Mutating a minibinder against Drosophila thioredoxin-1

The starting design was an 82-residue minibinder of strands and helices, with no well-defined position on its target, thioredoxin-1 from the Drosophila melanogaster group. All structures and binding effects described here, however plausible, were computed rather than measured.

Target sequence: MAGMQKKVIVVDSKNYFDKLIDDAGTSQYVLVEFFATWCGPCAMIGPRLEQLASDYFGRMLVLKIDVDLNEDLAVQYEVNSMPTFLIIKNRVTLIQFVGSNVDRVVNTVEKFVGKVEDSKEHKSKELPVKLP

Starting binder: QLYIFRSEDFTLMAYETPSGRVRIYKIAANDADPDESKIQDGLAPYFRELLREGLSKEEIARRMFAKRRELAAEYAARRRAA

The predicted pose of the binder on its target:
């Protein structure tokens, strides 16, 4: 079970998206990336998104939404730049931002969800940078 | 057909869907211009006009960036006046 819950979930419909948001409810945050296959920066951030999904297992779901396959969602959230991220909790969008670089995404997740603590085999006690 | 318009600060991606809708996305290094949605609303019909003129991709790119700069300046001026 570990691998499937630790992975980025690719959303293929609004109904599936809505179900995932409902299931997360008040117990989990949801990080959403709007992307497209022709977006180079979107592809570059992908490995880090997989790491976030693994590191925050149980505390945050990580979703990817292809704007070409999910135009209704892209319109609903007024996605005009790539990649665009949402952080959602309890069906409420807490922040919508352009993921200009990986550090911004990570810092925003840490601000809303907290620091990584979900895996004991994660060996990194990367130096606590004093402040973001 | 997907069009890619590159500048030193960002890239625009634009295309016309089979239904005739124009989609424009900005690939940005920073947070978006506060007027980004309005700018793209103005750019979309302009891009559609350019596609019908048979221009080279380079000519379309120059005109799209010029138009974008014009719209951005116009909306920025409106914010300053308000």
């Amino acid at each position: 079970m570990a691998g499937m819950q630790k992975k980025v979930i690719v959303v293929d419909s609004k109904n599936y998206f809505d179900k995932l948001i409902d299931d997360a409810g008040t117990s989990q945050y949801v990080l959403v990336e709007f992307f497209a296959t022709w977006c180079g920066p979107c592809a570059m951030i992908g490995p880090r998104l997989e790491q976030l999904a693994s590191d925050y297992f149980g505390r945050m779901l990580v979703l990817k939404i292809d704007v070409d396959l999910n135009e209704d969602l892209a319109v609903q959230y007024e996605v005009n730049s790539m990649p665009t991220f949402l952080i959602i909790k309890n069906r409420v969008t807490l922040i919508q931002f352009v993921g200009s670089n990986v550090d911004r995404v990570v810092n925003t997740v840490e601000k809303f969800v907290g620091k990584v603590e979900d895996s004991k085999e994660h060996k990194s006690k990367e130096l606590p940078v004093k402040l973001p | 057909q997907l069009y890619i318009f590159r500048s030193e600060d960002f890239t625009l991606m634009a295309y016309e869907t089979p239904s005739g809708r124009v989609r424009i996305y900005k690939i940005a290094a920073n947070d978006a211009d506060p007027d980004e949605s309005k700018i793209q609303d103005g750019l979309a019909p302009y891009f559609r006009e350019l596609l019908r003129e048979g221009l080279s991709k380079e000519e379309i790119a120059r005109r799209m960036f010029a138009k974008r700069r014009e719209l951005a300046a116009e909306y920025a001026a409106r914010r300053r006046a308000a």

Each mutant was made from, and compared with, the best design so far, called the parent sequence.

1. The first mutant changed the binder's Leu2 to Tyr and Ala28 to Phe in loops, and Arg21 to Ser in the third strand. None had assignable contacts. Predicted affinity fell. The binder still had no settled position, so no contact explained the loss.

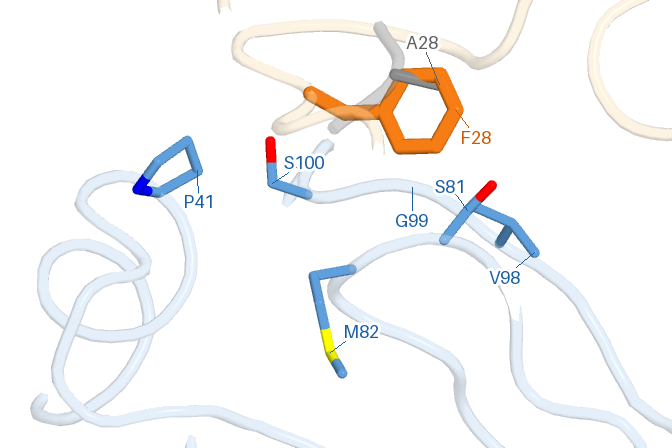
Binder Ala28 to Phe near target Pro41 and Met82, with the old side chain gray, the new one orange and target residues blue. Throughout, dashed lines are the polar contacts of just the one model drawn; the text follows the consensus of the predictions, so the two can differ.

2. Next came Tyr25 to Trp and Ile27 to Tyr in the binder's third strand, with Ala28 to Ser just beyond, again without known partners. The mutant underperformed in silico, and its placement remained too uncertain to suggest why.

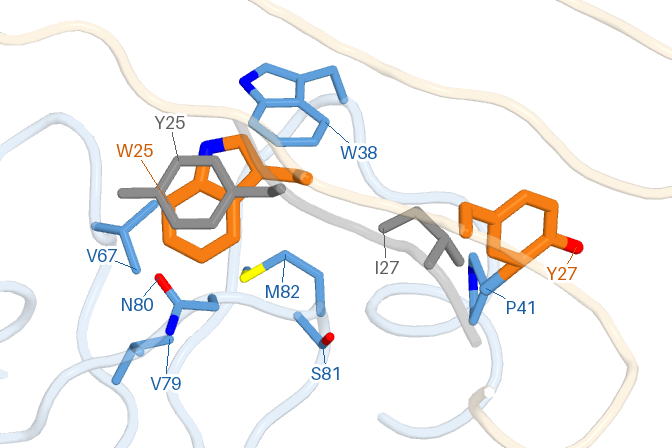
Binder Tyr25 to Trp and Ile27 to Tyr, with target Trp38, Pro41 and Met82.

3. Met13 to Tyr, Arg23 to Phe and Gln40 to Glu altered the unplaced binder's second strand, third strand and first helix, respectively. Predicted binding was reduced, with no reliable interface to interpret.

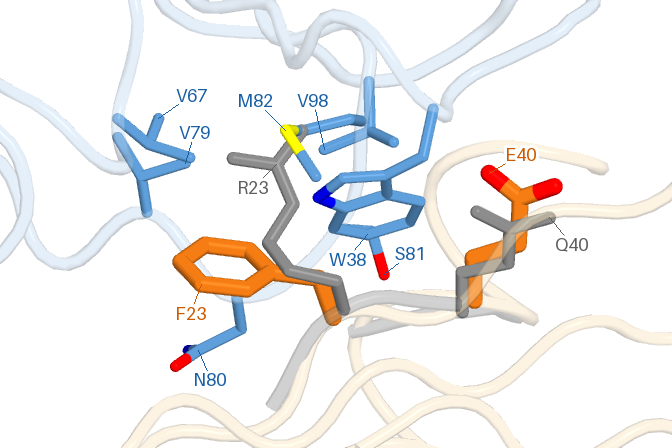
Binder Arg23 to Phe and Gln40 to Glu near target Trp38 and Asn80, with the parent overlaid on the mutant's pose.

4. Still on the unplaced starting binder, Met13 to Val and Thr17 to Ser in the second strand joined Lys26 to Gln in the third. Predicted affinity rose, and this became the parent sequence. A defined interface appeared: Val13 lay against target Trp38, and Ser17 hydrogen-bonded to target Glu71. Gln26 hydrogen-bonded to target Ser81 and paired its backbone with those of target Asn80 and Met82. This strand-like pairing probably helped locate the binder, though no single mutation could be credited.

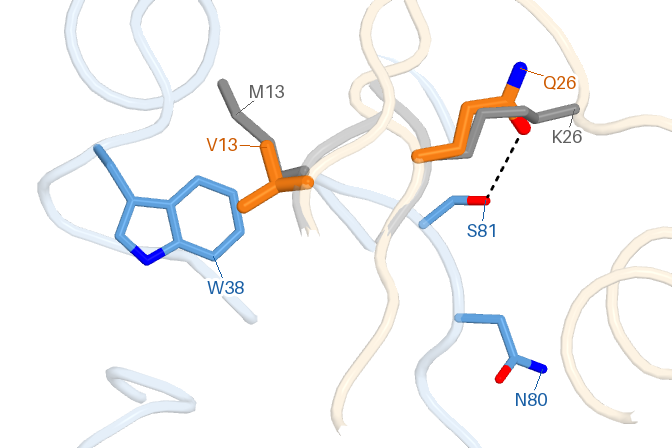
Binder Lys26 to Gln and Met13 to Val, with target Trp38, Asn80 and Ser81.

5. The binder then took Leu2 to Trp, Pro18 to His and Gln26 to His. Leu2 had touched target Trp38, Gln26 had held target residues 80 to 82, and the loop residue Pro18 had no regular partner. Predicted binding dropped sharply. The defined placement vanished, perhaps because rings fitted poorly at position 2 or 26.

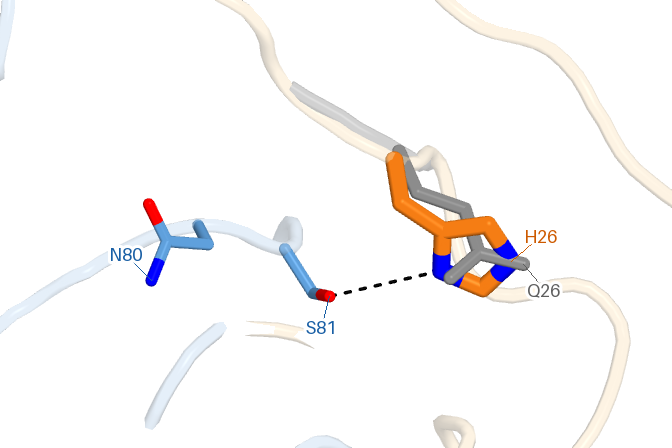
Binder Gln26 to His beside target Asn80 and Ser81.

6. Asp31 to Glu lengthened a binder loop residue that formed a salt bridge with target Arg104. It was predicted to improve binding and was carried forward. Glu31 only grazed target Val98 and Arg104, while binder Glu36 gained contact with target Asn80. The salt bridge was apparently dispensable, and a small rearrangement may have seated the neighboring helix better.

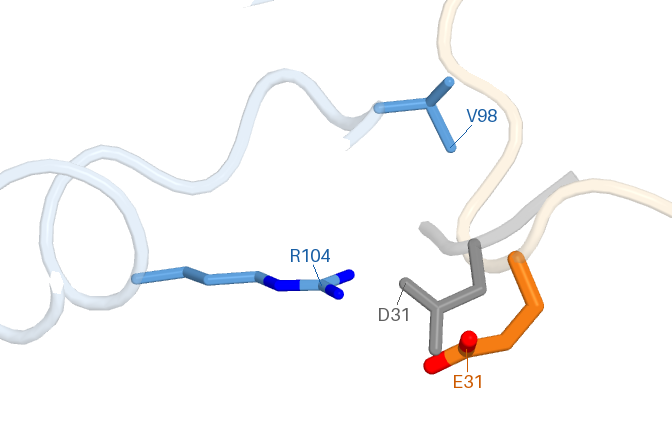
Binder Asp31 to Glu, with target Val98 and Arg104.

7. Tyr25 to Leu replaced a binder ring that lay among target Trp38, Val67, Val79, Asn80 and Met82. Predicted affinity fell steeply. Leucine kept the other contacts but lost both valines, suggesting that this largely hydrophobic patch needed tyrosine's reach and flat shape.

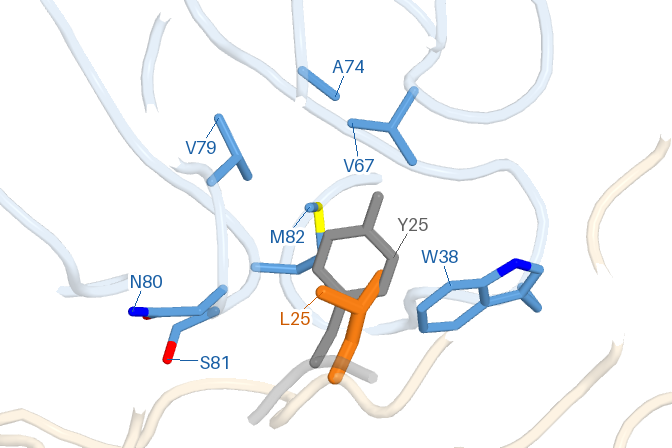
Binder Tyr25 to Leu among target Trp38, Val67, Val79 and Met82.

8. On the same face of that binder strand, Ile27 to Met changed a residue resting on target Trp38, Pro41 and Met82. This was predicted to impair binding. Methionine touched target Trp38 and Cys39 but left Pro41 and Met82, so the branched isoleucine probably filled the space better than a flexible chain.

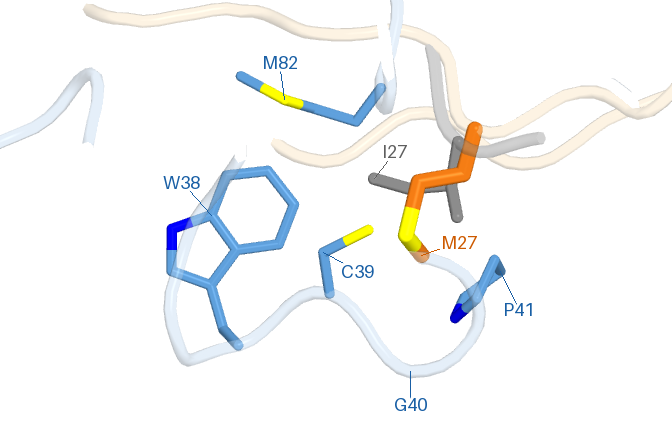
Binder Ile27 to Met, with target Trp38, Cys39, Pro41 and Met82.

9. Val13 to Ile was combined with two binder loop mutations, Ser19 to Arg and Ala29 to Met. Val13 had contacted target Trp38, Ser19 had hydrogen-bonded to target Glu71, and Ala29 had brushed target Ser81, Met82, Val98 and Gly99. The mutant underperformed badly in silico. Ile13 kept its contact, but Arg19 scarcely reached Glu71. Met29 met target Pro41 and made backbone hydrogen bonds with target Ser100 and Asn101, while binder Glu36 left target Asn80. The new bonds may have come at the cost of a poorer overall fit.

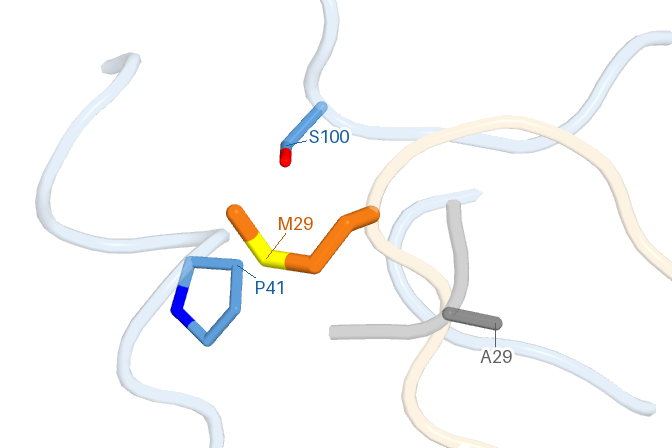
Binder Ala29 to Met near target Pro41 and Ser100, with the parent overlaid on the mutant's pose.

10. Phe5 to Leu in the binder's first strand and Phe10 to Ala in a loop accompanied Ala29 to Pro. Neither phenylalanine had a consistent target contact, and Ala29 had only glancing ones. Predicted affinity rose greatly, giving a new parent sequence. Pro29 settled against target Ser81 and Val98, while Leu5 and Ala10 stayed out of the interface. Proline may have stiffened the loop while adding packing, but indirect effects of the other mutations could not be excluded.

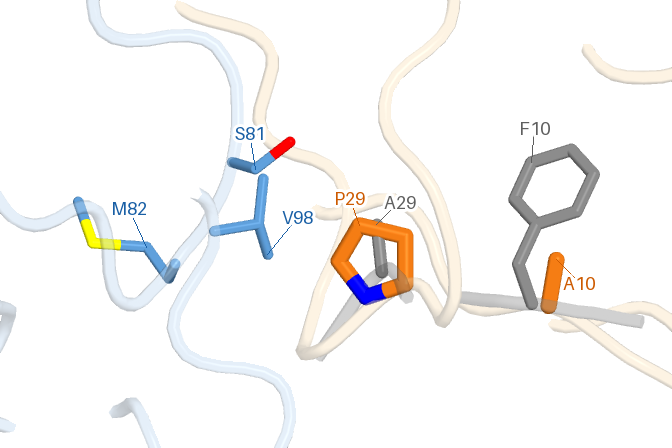
Binder Ala29 to Pro and Phe10 to Ala, with target Ser81, Met82 and Val98.

11. Leu2 to Glu, Arg23 to Phe and Ile27 to Leu were tried together. Binder Leu2 and Ile27 had shared target Trp38, and Arg23 had leaned on target Glu71. Predicted binding was much reduced, and the binder lost its defined position. A charge beside the tryptophan, loss of a positive charge near the glutamate, or altered branching could each have contributed.

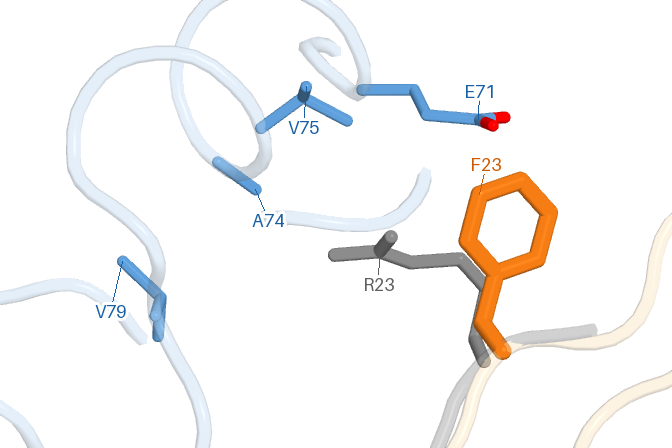
Binder Arg23 to Phe, overlaid on the parent's pose, near target Glu71 and Val75.

12. Asn30 to Asp added a charge at a binder loop residue whose backbone hydrogen-bonded to target Arg104. Predicted binding was essentially unchanged, and the parent sequence kept Asn30. The bond persisted, as might be expected of a backbone interaction, and a new contact between binder Ala32 and target Val98 brought no evident gain.

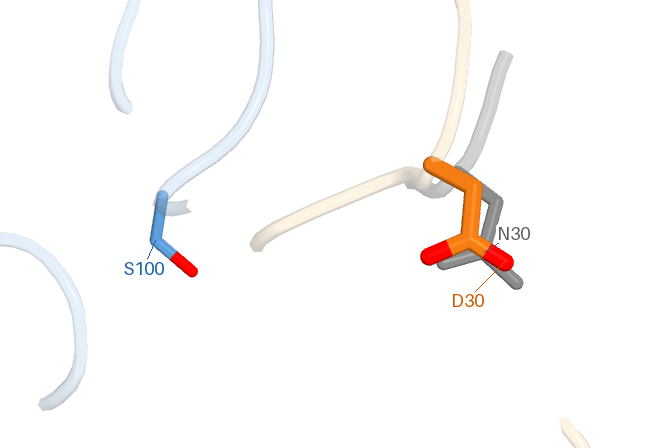
Binder Asn30 to Asp beside target Ser100.

13. Arg23 to Gln, Pro29 to Glu and Asn30 to Phe changed the binder residues facing, respectively, target Glu71, the Ser81 and Val98 pair, and Arg104. A large fall in predicted affinity followed. No dependable pose remained; losing proline's rigidity and packing was one possible cause.

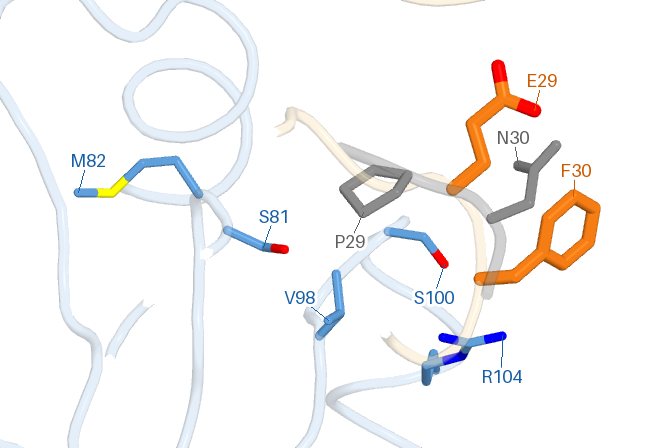
Binder Pro29 to Glu and Asn30 to Phe, overlaid on the parent's pose, near target Ser81, Val98 and Arg104.

14. Another mutant carried Tyr15 to Lys, Arg23 to Ala and Ile27 to Thr. Binder Tyr15, in the second strand, had touched target Trp38 and hydrogen-bonded to target Asp68; Arg23 had met target Glu71, and Ile27 target Trp38, Pro41 and Met82. The set was predicted to impair binding severely. Placement became uncertain, plausibly because two side chains covering the tryptophan had turned more polar.

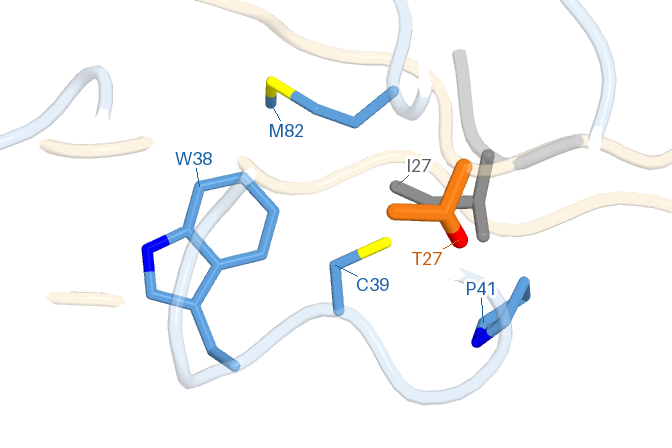
Binder Ile27 to Thr, with target Trp38, Pro41 and Met82.

15. Leu2 to Asn and Tyr25 to Lys changed two binder contacts with target Trp38, alongside Ala28 to Ile. Ala28 had sat against target Pro41 and paired its backbone with target Met82. In silico, the mutant underperformed by a wide margin and had no clear docking position. Polar groups in the hydrophobic patch, or crowding beside the backbone pairing, might explain this.

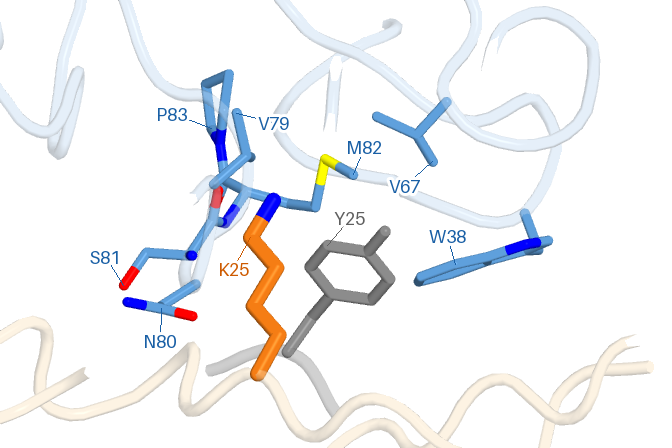
Binder Tyr25 to Lys, overlaid on the parent's pose, among target Trp38, Val67 and Val79.

16. Arg21 to His, Tyr25 to Val and Gln40 to Asp came together. Binder Arg21 had formed a salt bridge with target Glu71 and touched target Val75, Tyr25 had filled the hydrophobic patch, and Gln40 had hydrogen-bonded to the backbone of target Asn80. Predicted affinity fell heavily, leaving no reliable interface. Given the leucine result, shortening Tyr25 was a likely contributor, although it was not isolated here.

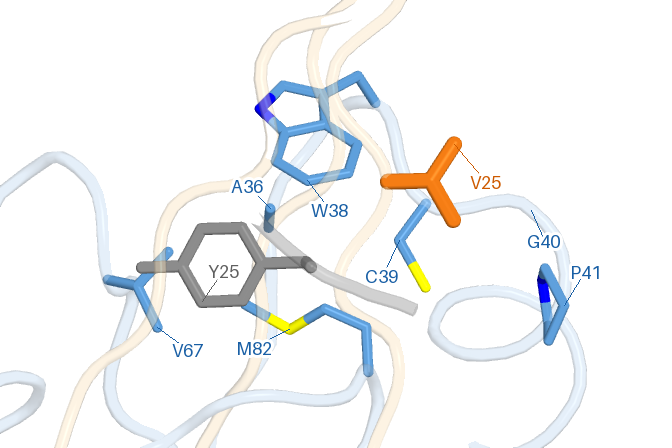
Binder Tyr25 to Val, overlaid on the parent's pose, near target Trp38, Val67 and Met82.

The best design was mutant 10, which far outperformed the start in silico and had a confidently modelled interface. It carried Phe5 to Leu, Phe10 to Ala, Met13 to Val, Thr17 to Ser, Lys26 to Gln, Ala29 to Pro and Asp31 to Glu.

Final binder: QLYILRSEDATLVAYESPSGRVRIYQIAPNEADPDESKIQDGLAPYFRELLREGLSKEEIARRMFAKRRELAAEYAARRRAA

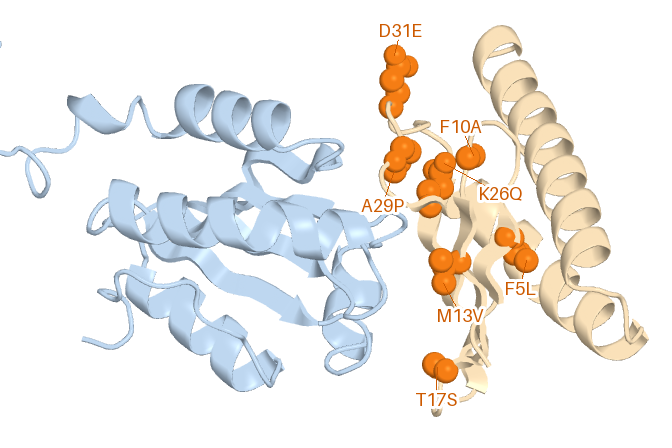
The final complex, with the target pale blue, the binder pale orange and side chains differing from the start as orange spheres.

The predictions favored a binder that surrounded target Trp38 with nonpolar and aromatic side chains: Leu2, Val13, Tyr15, Tyr25 and Ile27. Single mutations gave the clearest evidence, for tyrosine at binder position 25, reaching target Val67 and Val79, and for branched isoleucine at 27, meeting target Pro41 and Met82. Beside these, binder Gln26 and the small Ala28 paired with the target backbone at Asn80 and Met82, followed by a rigid Pro29 against target Val98.

Polar contacts, none tested singly, completed the favored site: binder Ser17, Ser19, Arg21 and Arg23 around target Glu71, and binder Glu36 and Gln40 at target Asn80. A salt bridge to target Arg104 appeared unnecessary. The predictions argued against shortening binder Tyr25 or making Ile27 a flexible methionine and, less certainly because those mutations came in groups, against charged or small polar residues facing target Trp38, removal of the arginines near target Glu71, and bulkier side chains at binder positions 26, 28 and 29.